Engineer: An aromatic residue stands out among the small side chains on one helix at this site. What is it? The target is the ribosomal processing cysteine protease Prp, from Eubacteriales.

Target sequence: MTKIRFTLKSGQPVSFLMEGHAGAGLSGNDIVCAALSSAAYMAANTITDVMGVRADAAVSDARFSLSLPDDTPREAIQVMEGLRLHFVQLEDQYPASIQLENTEV

Starting minibinder: SLNPFVNELAAIVESFSKEQKKKFLKISYDAFLNFLKGAFGEDGADYADLSFDDFTDDDFADPAKAMEKLMKQQQEAAKKAMKNS

Structure prediction before any mutation:
Amino acid sequence: MTKIRFTLKSGQPVSFLMEGHAGAGLSGNDIVCAALSSAAYMAANTITDVMGVRADAAVSDARFSLSLPDDTPREAIQVMEGLRLHFVQLEDQYPASIQLENTEV
Amino acid sequence: SLNPFVNELAAIVESFSKEQKKKFLKISYDAFLNFLKGAFGEDGADYADLSFDDFTDDDFADPAKAMEKLMKQQQEAAKKAMKNS
């Protein structure tokens, strides 16, 4: 089970926190967990390295987070929204593998 | 740095069976399509230069190379999104 929390500001995602990782033992869970982690990494890399946004990205044991600063360009927010939509679809398909929360601030 | 995270992911994916690698790539391609929808709206998927049907048996056997294709497409689309702003 991978837990993902998006923080929304005016309906737009400005941060995520991913908890849990591959290696939980079930092959079906390992595949989905690896795909979630890969998608989150690609989004973070695109925002920071391609779009040049100085986001706060942090990795620790079983946790991965990205926080966007207040001056983030709209295009980078849209990358976060694409990731959030992907996780919404995956939660519908694999409800035992992913738990998604969206919290408006 | 994200390098330890990426290295762990790569090792896990390399351990998958061929069918598991195919499933991983299908989910990853769908993530790319959702990235395009985020960046360009409902018509975003039309900006894809790579169809999932373009993946071959060699791509399914080597998901690292297939993921490089997706990463390049995502990077090019991100550059286009920045230009349109």
């Amino acid at each position: 089970m991978t837990k993902i929390r998006f923080t929304l500001k005016s309906g737009q995602p400005v941060s995520f926190l991913m908890e849990g990782h591959a290696g939980a033992g079930l092959s079906g869970n390992d595949i989905v967990c690896a795909a979630l982690s890969s998608a989150a990494y690609m989004a973070a890399n695109t925002i920071t390295d391609v779009m040049g946004v100085r986001a706060d990205a942090a990795v620790s044991d079983a946790r991965f987070s990205l926080s966007l600063p207040d001056d983030t360009p709209r295009e980078a927010i849209q990358v976060m929204e694409g990731l959030r939509l992907h996780f919404v679809q995956l939660e519908d398909q694999y409800p035992a593998s992913i738990q998604l929360e969206n919290t408006e601030v | 740095s994200l390098n330890p995270f990426v290295n762990e992911l790569a090792a896990i994916v390399e351990s998958f069976s061929k069918e598991q690698k195919k499933k991983f790539l299908k989910i990853s391609y769908d993530a790319f399509l959702n990235f395009l929808k985020g960046a360009f709206g409902e018509d975003g998927a039309d900006y894809a230069d790579l169809s999932f049907d373009d993946f071959t048996d060699d791509d399914f056997a080597d998901p690292a190379k297939a993921m490089e294709k997706l990463m390049k497409q995502q990077q090019e689309a991100a550059k286009k999104a920045m230009k349109n702003s």

Analyst: It is the target's Y41, which meets the binder's L2, F5, V6 and M71. Beside it lies the target's M42, and the surface runs from I31 and Y94 at one end to V50 and M51 at the other. All structures and outcomes here are inferred from computer predictions, not measured. Each trial changes the best binder so far, called the reference.

Engineer: Trial 1 changes M to Y at position 71 and Q to M at position 74, both in the binder's fifth helix. What does that do to the strength of the complex?

Analyst: It is predicted to weaken it. The binder's Y71 keeps the contacts with target Y41 and M42 and adds a hydrogen bond to N45. Its M74 reaches target V79 but cannot make glutamine's hydrogen bond to T46. Losing that polar partner may be the cost, though neither change is tested alone.

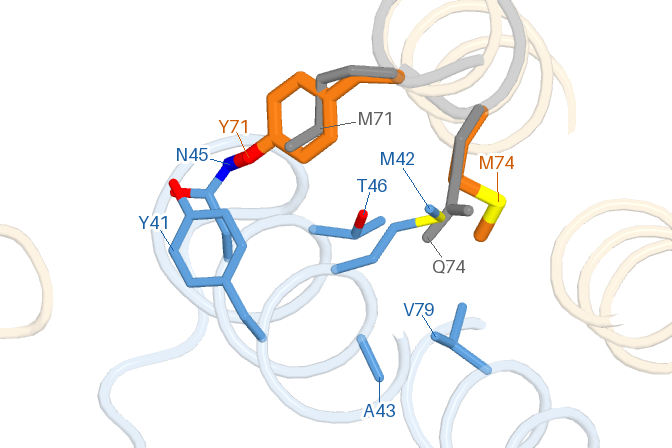
Q to M at position 74 and M to Y at position 71 near target Y41, M42, N45 and T46, with old side chains gray, new ones orange and target residues blue. The close-ups each come from a single predicted structure, whose polar contacts are dashed; the discussion ignores those that don't recur across predictions.

Engineer: Trial 2 changes G to S at position 38, in the second helix. How does it compare with the reference?

Analyst: It is predicted to bind far worse, with no reliable bound arrangement. The binder's G38 only grazes target Q78 and G82. Glycine lets helices approach closely, so even a small side chain may interfere.

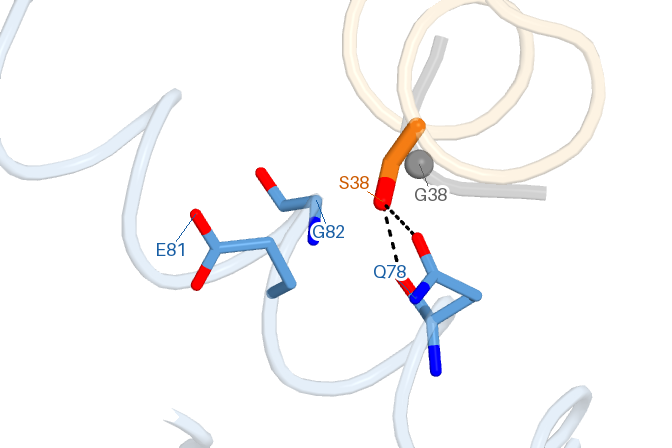
G to S at position 38, beside target Q78, E81 and G82.

Engineer: Trial 3 changes F to W at position 5, in the first helix. Enhancing, neutral or detrimental?

Analyst: Strongly detrimental to predicted affinity. The binder's F5 lies against target S37, Y41, V59 and F64, whereas the tryptophan variant cannot be placed with confidence. The larger ring may not fit.

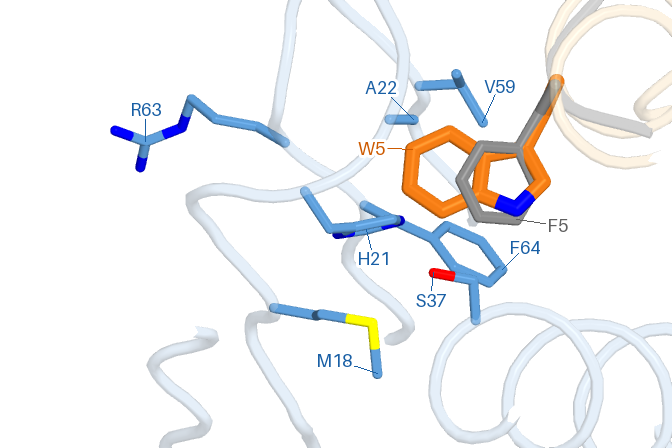
F to W at position 5, among target residues including S37, V59 and F64.

Engineer: Trial 4 changes F to E at position 5. Does that do anything to binding?

Analyst: Yes, it strengthens predicted binding, and this becomes the reference. The binder's E5 keeps target Y41 and V59 but gives up S37 and F64. Meanwhile, the backbone of binder L2 and its neighbor N3 gain hydrogen bonds to target N45. Removing the ring may let the binder's N-terminus settle differently.

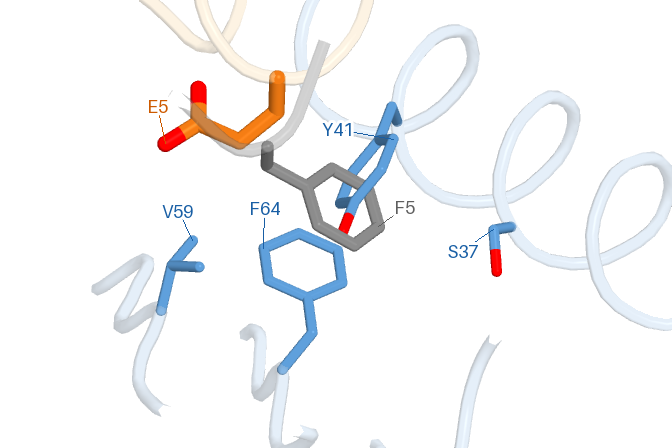
F to E at position 5, with target S37, Y41, V59 and F64.

Engineer: Trial 5 changes E to F at position 5 and V to A at position 13. What happens to the complex?

Analyst: It is predicted to be much weaker, with no dependable docking. The binder's V13 only brushes target A34, but may support the binder's own fold. Restoring F5 undoes the previous gain, and the smaller alanine may add to the loss.

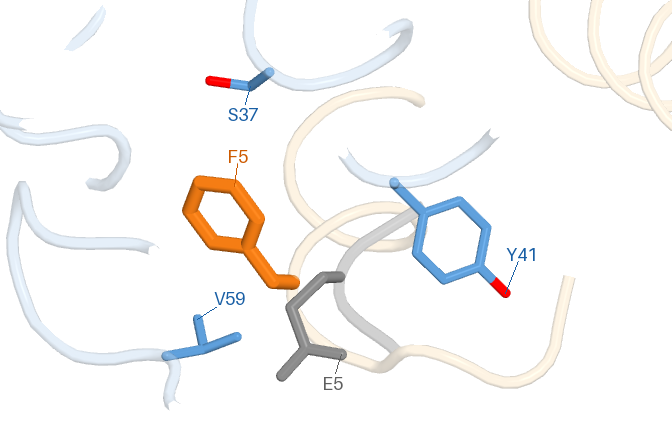
E to F at position 5, near target S37, Y41 and V59.

Engineer: Trial 6 changes F to M at position 32, F to L at position 35 and M to L at position 82. How does this binder compare?

Analyst: It is predicted to bind better, and all three changes carry forward. The binder's F32 has no stable target contact, while M32 reaches M42. Binder position 35 trades target V79 for M42, A43 and L83, and position 82 keeps target M51 and E75. Nonrigid, nonpolar side chains may fit around the target's M42 better than rings, but the credit belongs to the set.

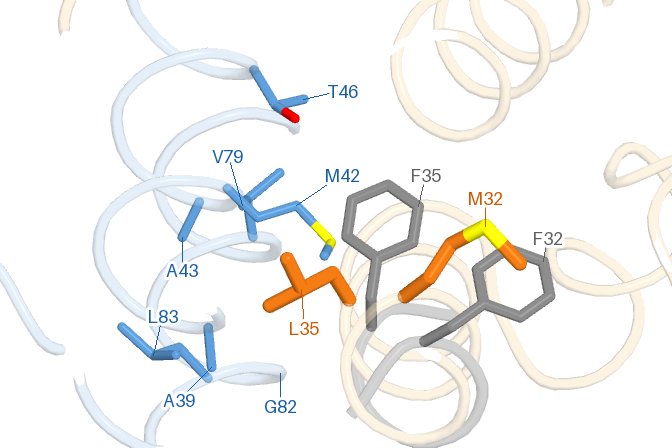
F to L at position 35 and F to M at position 32, around target M42, A43, V79 and L83.

Engineer: Trial 7 changes L to I at position 2, M to N at position 71 and L to Y at position 82. How would you classify it?

Analyst: Neutral for predicted affinity, so the reference stays. The binder's I2 keeps leucine's contacts and adds target A57, N71 nearly lets go of target M42, and Y82 meets the same partners as leucine. Small gains and losses may cancel.

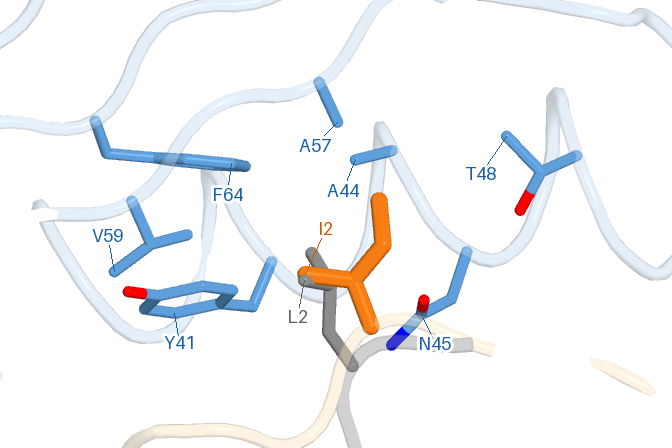
L to I at position 2, near target Y41, N45, A57 and F64.

Engineer: Trial 8 changes I to E at position 12 and Q to N at position 74. Any effect on binding?

Analyst: Yes, predicted binding strengthens, making this the reference. Binder position 12 has no lasting target contact either way. The shorter N74 preserves glutamine's packing with target M42 and hydrogen bond to T46. Elsewhere, binder L2 gains target A44, F24 gains target I31, and N3 recovers a bond to target N45 lost in trial 6. The fit may shift subtly, but the contacts don't show which change is responsible.

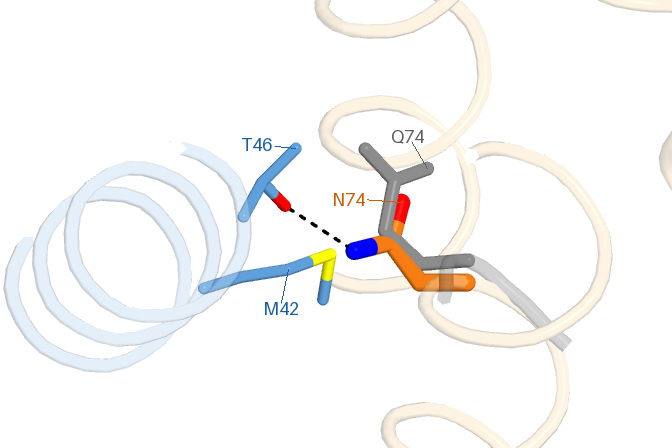
Q to N at position 74, with target M42 and T46.

Engineer: Trial 9 changes E to F at position 5, L to F at position 35 and G to A at position 38. What does that do to the complex?

Analyst: It greatly weakens it in the prediction. The binder's F5 touches more of the target, F35 swaps target L83 for G82, and the A38 backbone bonds to target Q78. Yet binder L2 and N3 lose their bonds to target N45. The added bulk may displace the binder, so more contact need not mean a better fit.

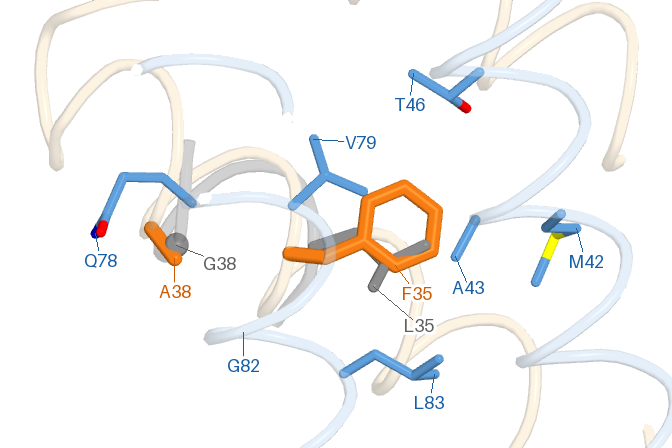
L to F at position 35 and G to A at position 38, near target M42, Q78, G82 and L83.

Engineer: Trial 10 changes I to Q at position 27, L to M at position 35 and Q to I at position 75. How does it stand against the reference?

Analyst: Its predicted binding is far worse, and no trustworthy complex emerges. In the reference, binder I27 rests on target A35, L90 and Y94, L35 fills the patch by target L83, and Q75 meets target V50. A polar glutamine on I27's greasy patch is a plausible culprit, but any of the three could contribute.

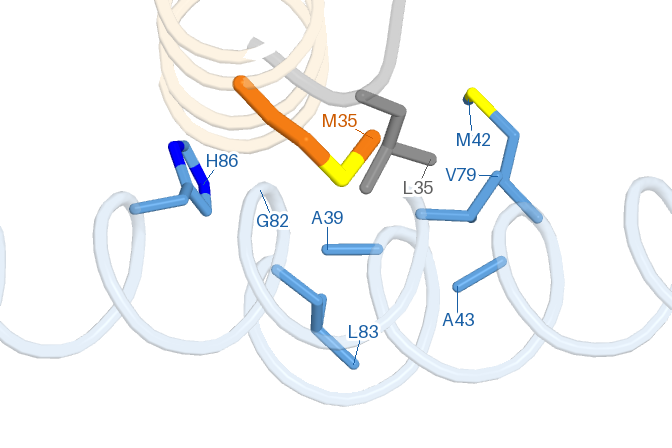
L to M at position 35, overlaid on the earlier design's pose near target M42, A43, V79 and L83.

Engineer: Trial 11 changes Q to A at position 20, M to V at position 71 and N to Y at position 74. Enhancing, neutral or detrimental?

Analyst: Heavily detrimental, as modelled. The binder's A20 keeps target I31 and adds N29, and Y74 still bonds to target T46, but V71 loses methionine's contacts with target M42 and N45. Since N71 is tolerated in trial 7, that loss alone may not explain it. Valine's poor fit to helices or tyrosine's bulk could matter.

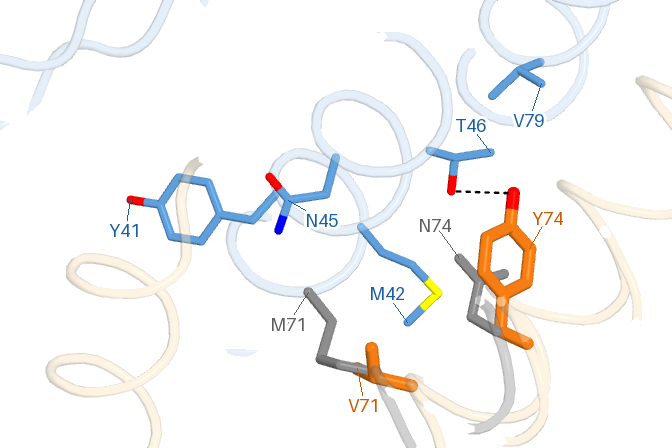
N to Y at position 74 and M to V at position 71, near target M42, N45 and T46.

Engineer: Trial 12 changes E to K at position 8. Does it affect binding at all?

Analyst: Not really, it is predicted to be neutral. Neither side chain holds a contact with the target, which probably explains why reversing the charge matters so little.

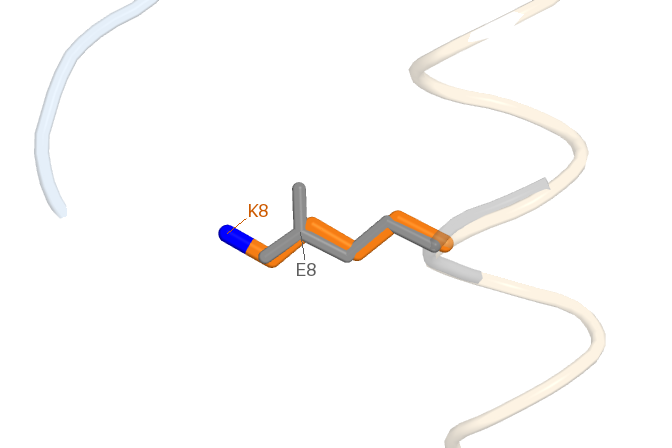
E to K at position 8, with no target residue close enough to draw.

Engineer: Trial 13 changes K to R at position 69. What does that do to the complex's strength?

Analyst: Nothing notable in the prediction. The positive charge is conserved, and neither residue engages the target. Binder L35 slips off target V79 without evident cost.

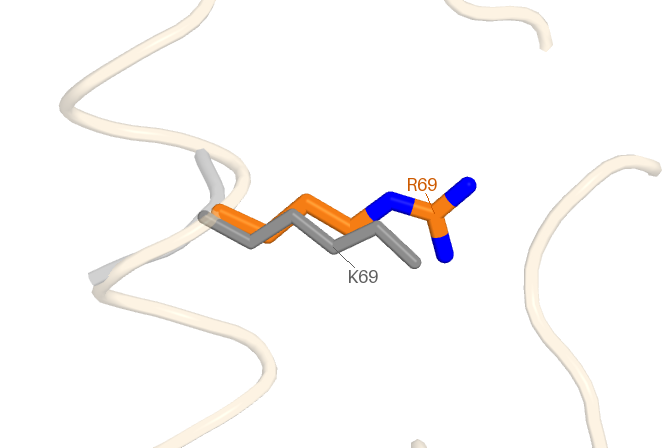
K to R at position 69, with no target residue within drawing range.

Engineer: Trial 14 changes K to Q at position 23 and L to E at position 50. How does it compare?

Analyst: It is expected to bind worse. The binder's Q23 keeps target I31 and replaces lysine's packing against Y94 with a hydrogen bond. Binder position 50 makes no steady target contact, but L2 and N3 lose their bonds to target N45. A charge replacing leucine might disturb the binder's fold, though the pair leaves that uncertain.

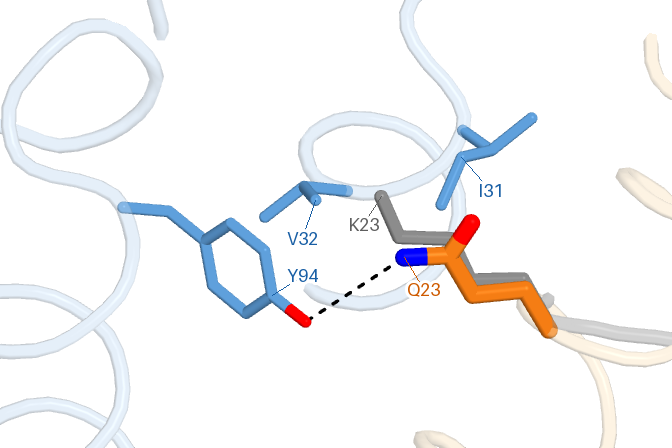
K to Q at position 23, with target I31, V32 and Y94.

Engineer: Trial 15 changes E to T at position 5. Which class does that fall in?

Analyst: Detrimental to predicted affinity. The binder's T5 touches target Y41 but no longer V59, and the N-terminal bonds to target N45 disappear. Simply being smaller than phenylalanine seems insufficient; glutamate's reach and greater comfort in a helix may both count.

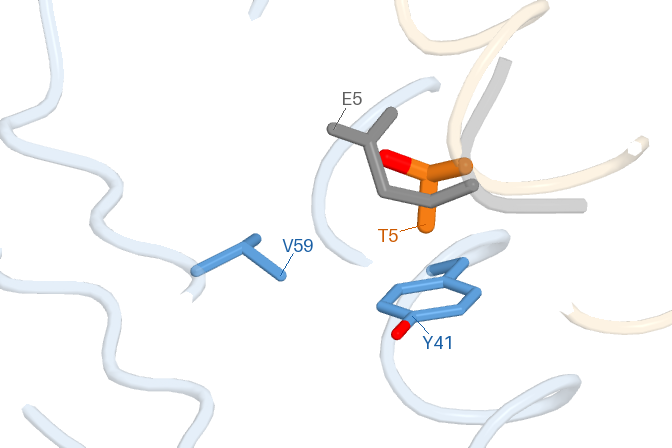
E to T at position 5, beside target Y41 and V59.

Engineer: Trial 16 changes K to Q at position 23 and G to S at position 38. Does binding change?

Analyst: Yes, it weakens in the prediction. Binder Q23 again bonds to target Y94. This time S38 is placed, hydrogen bonding to target Q78 and G82, while the binder's N-terminal bonds to target N45 are lost. As in trial 2, a side chain here may spoil the overall fit.

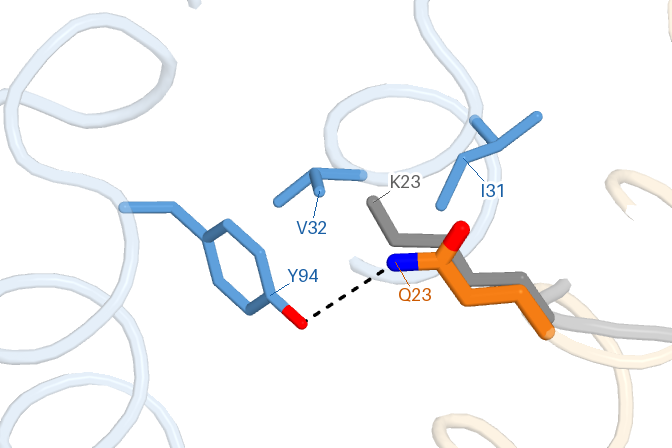
K to Q at position 23, near target I31, V32 and Y94.

Engineer: Trial 17 changes K to Q at position 23 and S to H at position 28. What happens to the complex's strength?

Analyst: Nothing notable is predicted. The binder's H28 keeps serine's hydrogen bond to target S38 and adds packing against S38 and M42, while binder L70 loses that methionine. Q23 bonds to target Y94 as before. This hints that its companion changes drive the losses in trials 14 and 16, unless H28 compensates here.

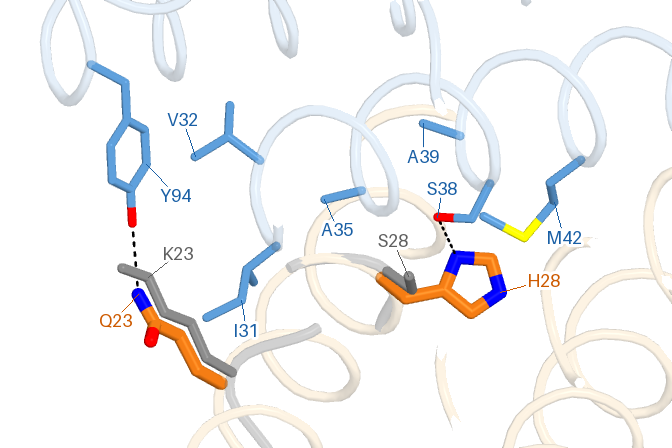
S to H at position 28 and K to Q at position 23, with target I31, S38, M42 and Y94.

Engineer: Trial 18 changes F to W at position 16, in a loop. How does it compare with the reference?

Analyst: It is predicted to bind comparably. The binder's W16 keeps target D30 and I31 and adds A34, while binder F24 loses target I31. This edge of the site seems to have room for a larger ring without rewarding it.

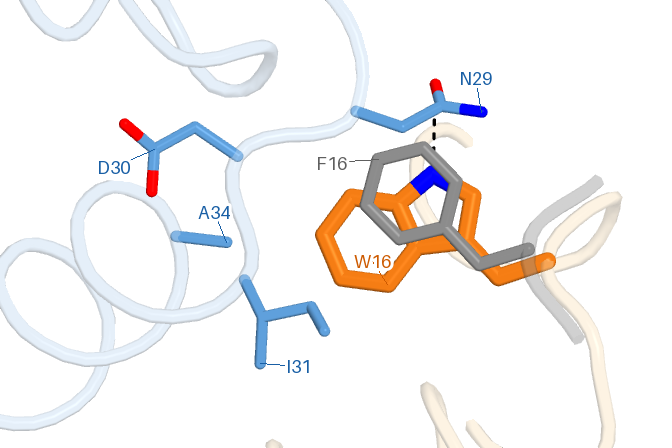
F to W at position 16, near target N29, D30, I31 and A34.

Engineer: Which design is best overall?

Analyst: The one from trial 8, predicted to bind far better than the start, with a confidently modelled interface. It carries E5, E12, M32, L35, N74 and L82.

Final sequence: SLNPEVNELAAEVESFSKEQKKKFLKISYDAMLNLLKGAFGEDGADYADLSFDDFTDDDFADPAKAMEKLMKQNQEAAKKALKNS

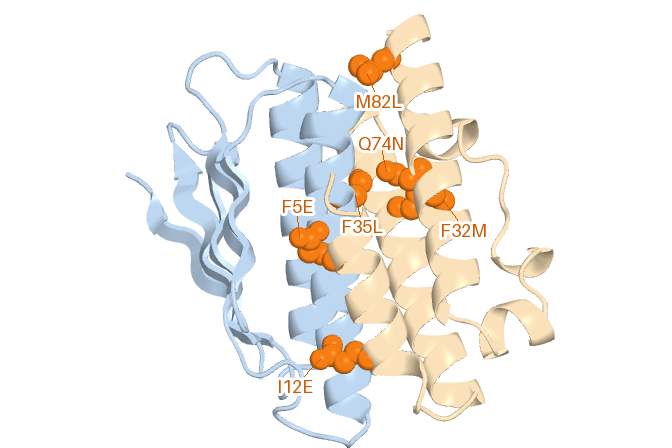
The final complex, with the target pale blue, the binder pale orange and side chains that differ from the start as orange spheres.

Engineer: So what does this target want from a binder?

Analyst: The predictions favor nonpolar side chains along its helical face: binder L2, V6 and L9 around target Y41, F24 and I27 near target A35, and M32, L35 and M71 around target M42. Of these, V6, L9 and F24 are never varied, so their case rests on contacts alone. Polar partners complete the fit, with binder N74 bonding to target T46 and the N-terminus to target N45.

At binder position 5 they favor glutamate over threonine or an aromatic ring, and at position 38 glycine, since every variant with a side chain there fares worse. Rings at binder positions 35 and 74 and glutamine at 27 deserve caution, though those changes come only in combinations. Binder positions 8, 16 and 69 tolerate the swaps tried. Above all, avoid adding bulk or hydrogen bonds at one spot if the rest of the binder loses its fit.